The site on this phosphopantetheine attachment site family protein from Nocardiaceae posed a problem of mixed chemistry. Nonpolar side chains lay among carboxylates and exposed backbone groups, so a binder had to cover the former without stranding the latter away from water or a partner.

Target sequence: MPITDWLTERVACYLDVPARDIDPTTPLAEIGIDSVSALSLCGEVEERWRIPADATLVFDYPTIAEIAGYLAGELAPQAAAS

Starting minibinder, 91 residues: SVKKLEAFAEVVGGKDFMFLLYRLRENPEARDKFEELKKLIKKYLEKGLSKKEFQEIANKMKDAIKRARKDVSDEELKELLDKIIELIENN

Structure prediction before any mutation:
């Protein structure tokens, strides 16, 4: 499942709305996500991809699209300095 | 006491506080207070904190919110800050 689709499904679950109603470019705070749900999302991100993700993730990357871009960058193979 | 800490946690966990943090992030006048609050929230959510440590962090968060209120000029942001301050001081 694409990262954006997974995030959208999780946010939709927290808000109890269809995923199709979620615009991934709208800030989570404007969609109506509370701090507790945002924290839960961060925990799920960390557990799913094993990337350190604390509550500040959603404040540094306030939209689903921005979070997905961050995760894609972290999961991409990195050029090693040799 | 315990009831006051629970009331503060309810405010911090609510969507109004989430929206406040987003608005502070977007306001250059409050950028340093946003960064301070971000660090304090991270500590507030750590495991193994004592009741005293929770209270100390909560007090630092309240202080940062009040200092942000003094720094911002945006009227809508002032109103949001006043709302949050009243909720956290009257409990």
């Amino acid at each position: 499942m694409p990262i954006t689709d997974w995030l959208t499904e999780r946010v939709a679950c927290y808000l109890d709305v269809p995923a199709r109603d979620i615009d991934p470019t709208t800030p989570l705070a404007e969609i109506g996500i509370d701090s507790v749900s945002a924290l839960s999302l961060c925990g799920e991100v960390e557990e799913r991809w094993r990337i350190p993700a604390d509550a500040t993730l959603v404040f540094d990357y306030p939209t689903i699209a921005e979070i997905a871009g961050y995760l894609a960058g972290e999961l991409a193979p990195q050029a090693a300095a040799s | 006491s315990v009831k006051k800490l629970e009331a503060f946690a309810e405010v911090v966990g609510g969507k109004d506080f989430m929206f406040l943090l987003y608005r502070l992030r977007e306001n250059p006048e409050a950028r340093d207070k946003f960064e301070e609050l971000k660090k304090l929230i991270k500590k507030y959510l750590e495991k193994g904190l004592s009741k005293k440590e929770f209270q100390e962090i909560a007090n630092k968060m309240k202080d940062a919110i009040k200092r942000a209120r003094k720094d911002v000029s945006d009227e809508e942001l002032k109103e949001l800050l006043d709302k949050i301050i009243e909720l956290i001081e009257n409990n």

Every structure and every reported effect rested on computational prediction rather than measurement. Each mutant was made from, and compared with, the best design so far. Residues belong to the binder unless marked as the target's.

## Mutant 1: F19->L/K42->N

The predicted interaction with the target benefited from F19->L/K42->N. In helix 2, leucine kept phenylalanine's contact with target A29. In helix 3, asparagine replaced a salt bridge to target D54 with a hydrogen bond and also touched target T56. Elsewhere, R23 gained a salt bridge to target E30. Neither substitution could be credited alone, and both were carried forward.

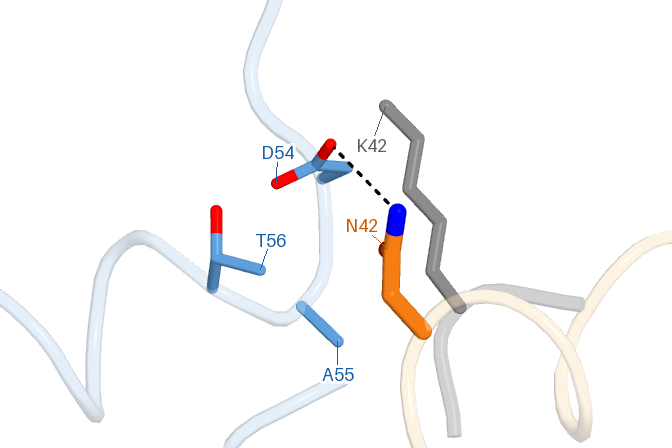
K42->N beside target D54, A55 and T56, with the old side chain gray, the new one orange and target residues blue. Dashes in these pictures mark polar contacts in a single prediction; some don't hold up in repeat predictions, and the text doesn't count them.

## Mutant 2: M18->L/L45->F

Modelled binding was reduced after M18->L/L45->F. At position 18 in helix 2, leucine still met target A29, I33 and F59 but lost target D34 and A38, while K15 left target G32. Phenylalanine in helix 3 simply kept the contact with target L39. Leucine's shorter reach at 18 may have been responsible, and the pair was dropped.

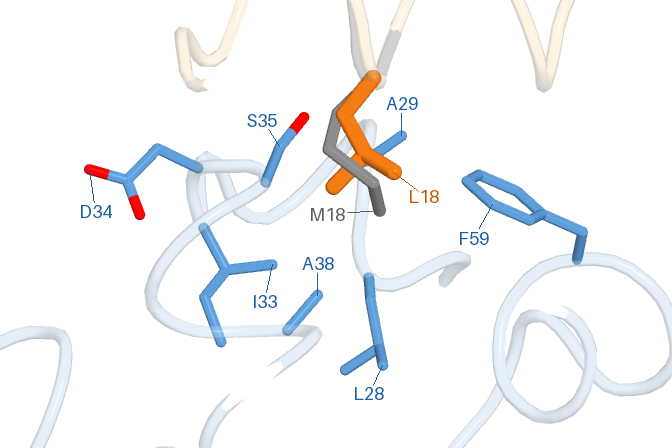
M18->L among target A29, I33, D34, A38 and F59.

## Mutant 3: K3->E/L45->E

K3->E/L45->E amounted to a loss for predicted binding and was not kept. Loop position 3 had no lasting target contact in either form. Glutamate at 45 still lay against target L39, probably a poor setting for a carboxylate that needs water or a polar partner. K15 again lost target G32.

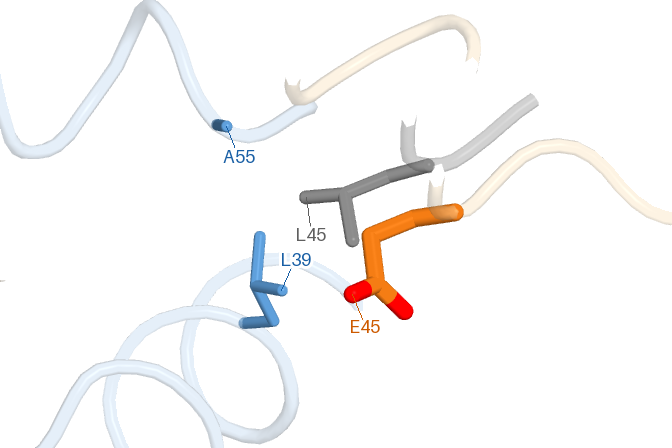
L45->E near target L39 and A55.

## Mutant 4: L21->M

Introduced into helix 2, L21->M improved computed binding and was retained. Both side chains rested against target F59, whose ring may have suited the flexible, polarizable thioether better. The other changes offered no explanation: M18 lost target F59, Y22 lost target E30, N42 lost target T56, and E35 approached the like charge of target D60.

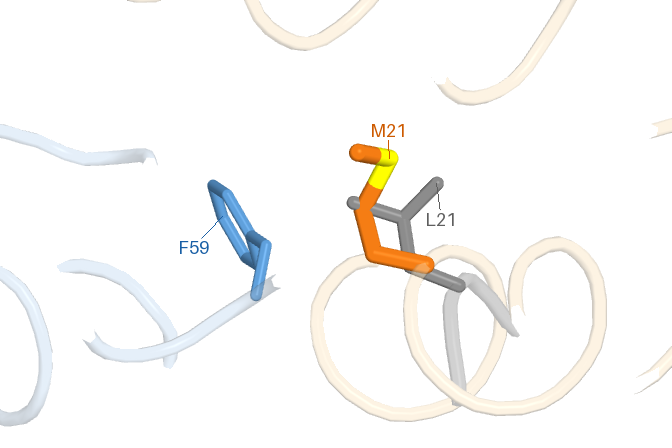
L21->M beside target F59.

## Mutant 5: K4->N/M18->F

K4->N/M18->F read as a gain in predicted affinity. Loop position 4 made no steady target contact before or after. Phenylalanine at 18 kept methionine's contacts with target A29, S35, A38 and V58 and added target L28, I33, D34 and F59. The broad ring plausibly filled this largely nonpolar patch better, although it was not tested alone. Both substitutions entered the best design so far.

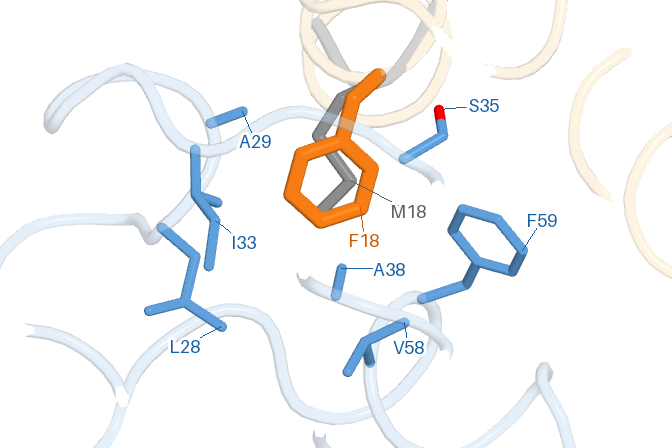
M18->F among target L28, A29, I33, S35, A38, V58 and F59.

## Mutant 6: G13->H/K15->S

There was reason to expect weaker binding from G13->H/K15->S, which was set aside. G13, at the end of helix 1, had formed backbone hydrogen bonds with target S35 and V36; histidine kept the first and merely leaned against target V36. In helix 2, the short serine retained target D34 but lost target G32. Either change could have mattered.

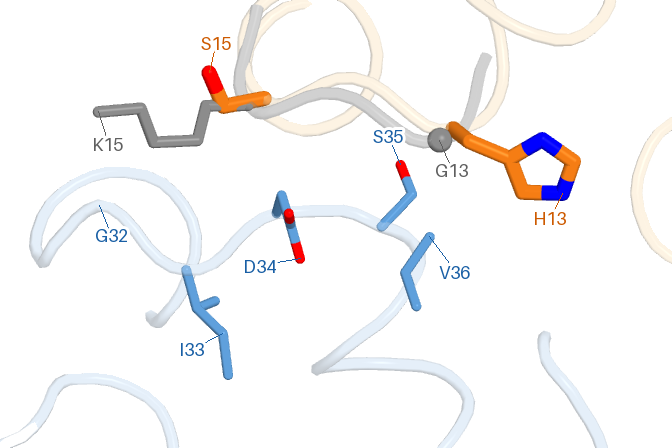
G13->H/K15->S along target G32 to V36.

## Mutant 7: Y22->H

The modelled interaction suffered with Y22->H, so tyrosine stayed. From helix 2 it had spanned target P27, A29, E30 and P62. Histidine lost target E30, and E26 came close to that same carboxylate. The smaller, more polar ring probably covered the proline-flanked surface less well.

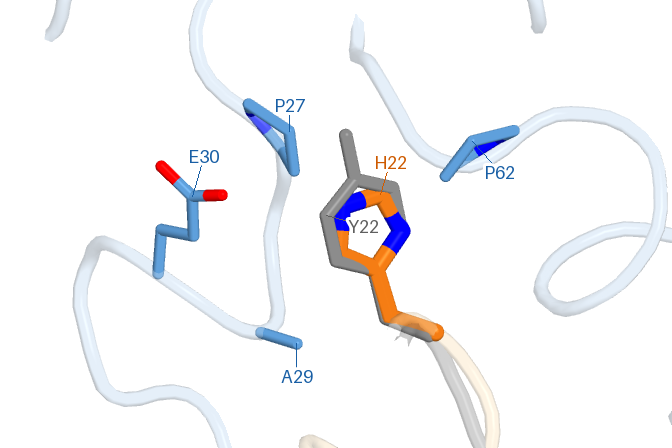
Y22->H against target P27, A29, E30 and P62.

## Mutant 8: G13->K/R23->N

Predicted binding was sharply reduced after G13->K/R23->N, and the pair was discarded. Lysine kept the backbone bond to target S35 but exchanged the one to target V36 for simple contact. Asparagine in helix 2 gave up the salt bridge to target E30 and found no replacement. That lost ion pair was a plausible cause, though lysine's share remained unknown.

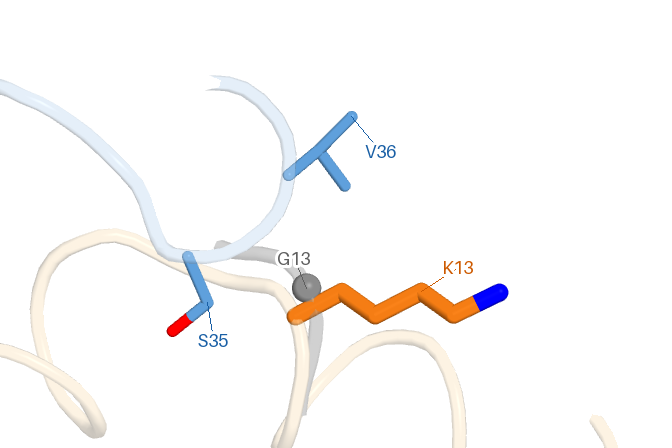
G13->K beside target S35 and V36.

## Mutant 9: R25->W

R25->W was a large loss for computed binding and was rejected. From helix 2, arginine had hydrogen-bonded to the backbone of target F59 and D60 while lying against target P62. The mutant could not be placed reliably, so its contacts were unknown. A rigid indole presumably could not reproduce the reach and multiple donors of arginine.

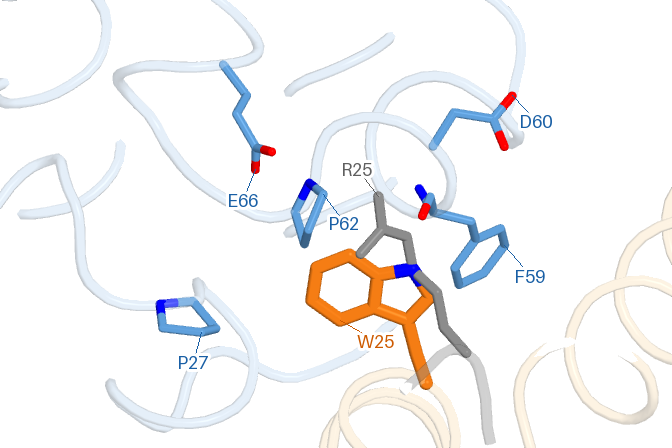
R25->W laid onto the earlier design's pose, near target P27, F59, D60, P62 and E66.

## Mutant 10: F8->L/N42->R

In this binder, F8->L/N42->R was a setback for predicted binding and went no further. Arginine replaced the hydrogen bond to target D54 with a salt bridge and added a hydrogen bond to target T56, so the contacts did not explain the decline. Position 8 had no steady target contact either way, but shrinking it might have disturbed the packing of helix 1.

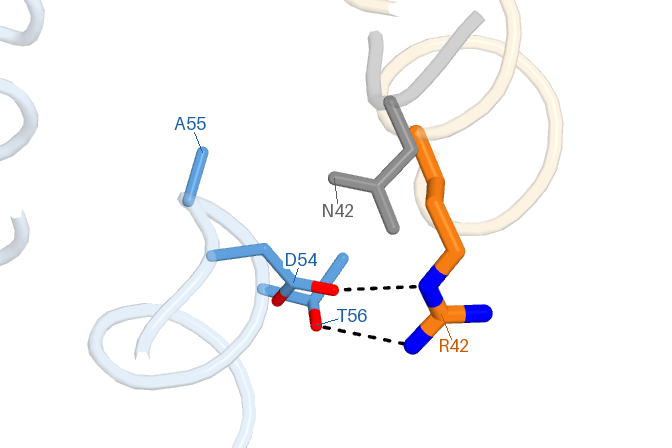
N42->R near target D54, A55 and T56.

## Mutant 11: G13->A

G13->A made no real difference to expected affinity and was not adopted. Alanine held the backbone bond to target S35 and lost the one to target V36, suggesting that the latter was dispensable.

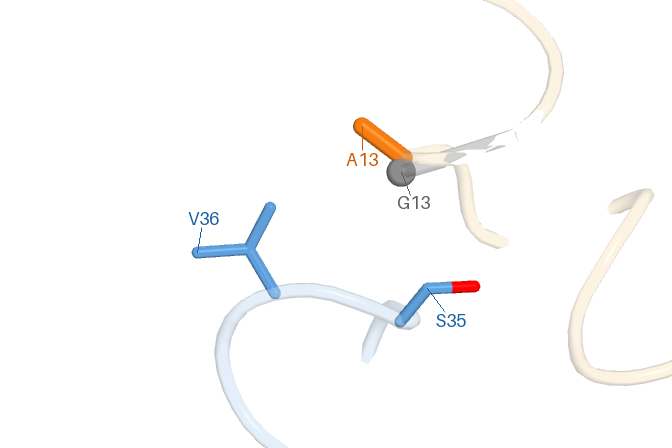
G13->A beside target S35 and V36.

## Mutant 12: G13->D/N42->K

Binding was expected to be neither stronger nor weaker with G13->D/N42->K, and the best design so far stood. Aspartate kept the backbone bond to target S35 and touched target V36 instead of bonding to it. Lysine restored the salt bridge to target D54. Unless opposing effects cancelled, that ion pair offered little over asparagine's hydrogen bond.

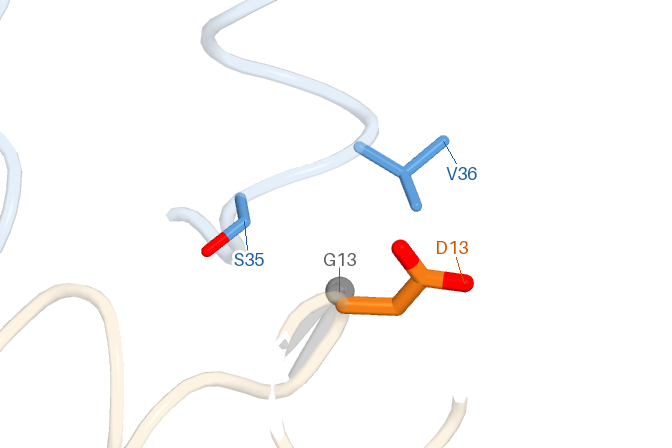
G13->D beside target S35 and V36.

## Mutant 13: V12->L/G48->D

The predicted interaction was essentially unaffected by V12->L/G48->D, and neither substitution was kept. Position 12 in helix 1 retained its backbone hydrogen bond to target S35, which evidently did not require valine. Loop position 48 made no stable contact in either form.

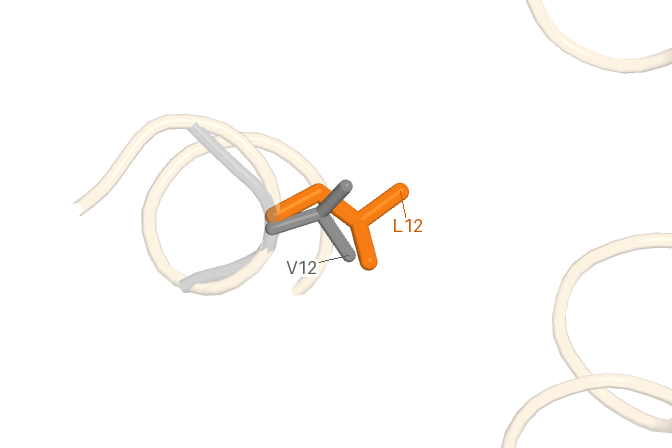
V12->L, with no target residue close enough to be drawn.

## Mutant 14: F18->M/N42->L

Modelled binding was about unchanged after F18->M/N42->L, which was not carried forward. Methionine lost target L28 and F59, while leucine traded the hydrogen bond to target D54 for packing against target D54 and T56. Either leucine offset a loss at 18, or the ring mattered less than mutant 5 had suggested.

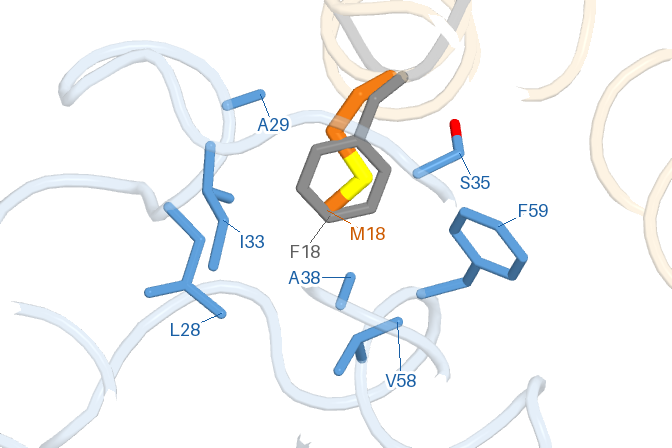
F18->M among target L28, A29, I33, S35, A38, V58 and F59.

## Mutant 15: Y22->M

Y22->M came out as a severe loss for predicted binding and was dropped. No dependable arrangement of the complex emerged from which to read new contacts. Since histidine had cost less, the surface around target P27 and P62 appeared to favor a flat ring over a flexible chain.

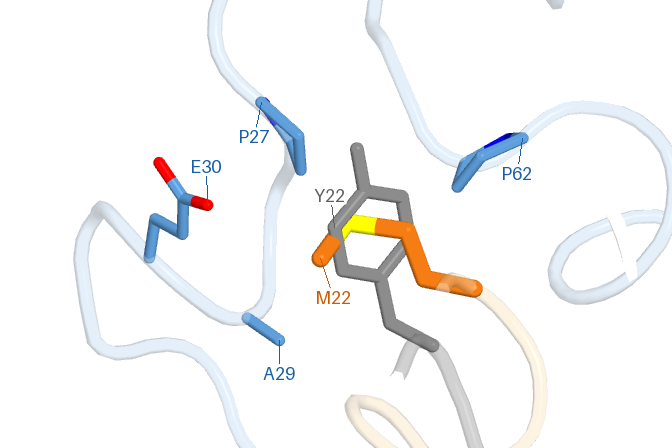
Y22->M with target P27, A29, E30 and P62.

## Mutant 16: F18->M/Y22->H

Introduced together, F18->M/Y22->H set computed binding back and were not retained. Methionine lost target L28, V58 and F59, though it gained a backbone hydrogen bond to target S35. Histidine again lost target E30. Because Y22->H had been unfavorable alone, it could have accounted for the decline.

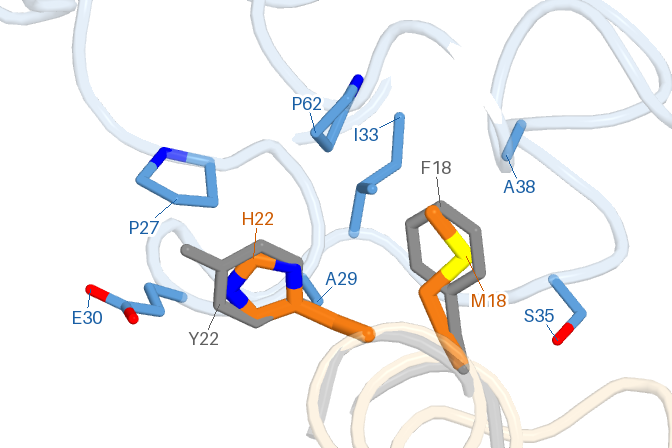
F18->M/Y22->H near target P27, A29, E30, I33, S35, A38 and P62.

## The design and its site

The best design overall was mutant 5, carrying K4->N/M18->F/F19->L/L21->M/K42->N. Its predicted binding was far better than that of the start, and its interface was modelled with confidence.

Final sequence: SVKNLEAFAEVVGGKDFFLLMYRLRENPEARDKFEELKKLINKYLEKGLSKKEFQEIANKMKDAIKRARKDVSDEELKELLDKIIELIENN

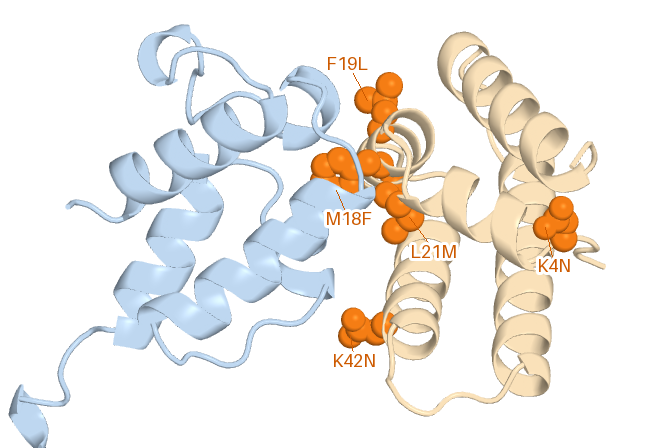
The final complex, with the target pale blue, the binder pale orange and side chains that differ from the start as orange spheres.

The predictions favored an interface carried by helix 2. Single substitutions supported tyrosine at 22 across target P27 and P62, arginine at 25 bonding to the backbone of target F59 and D60, and methionine at 21 against target F59. Paired substitutions pointed, less certainly, to a large nonpolar side chain such as phenylalanine at 18, arginine at 23 opposite target E30, and leucine at 45 against target L39. Position 42 accepted varied chemistry, and positions 12 and 13, which bonded through the backbone, tolerated some change.

The predictions weighed most heavily against removing the ring at 22, placing tryptophan at 25, and combining lysine at 13 with the loss of R23. A carboxylate at 45 also appeared best avoided.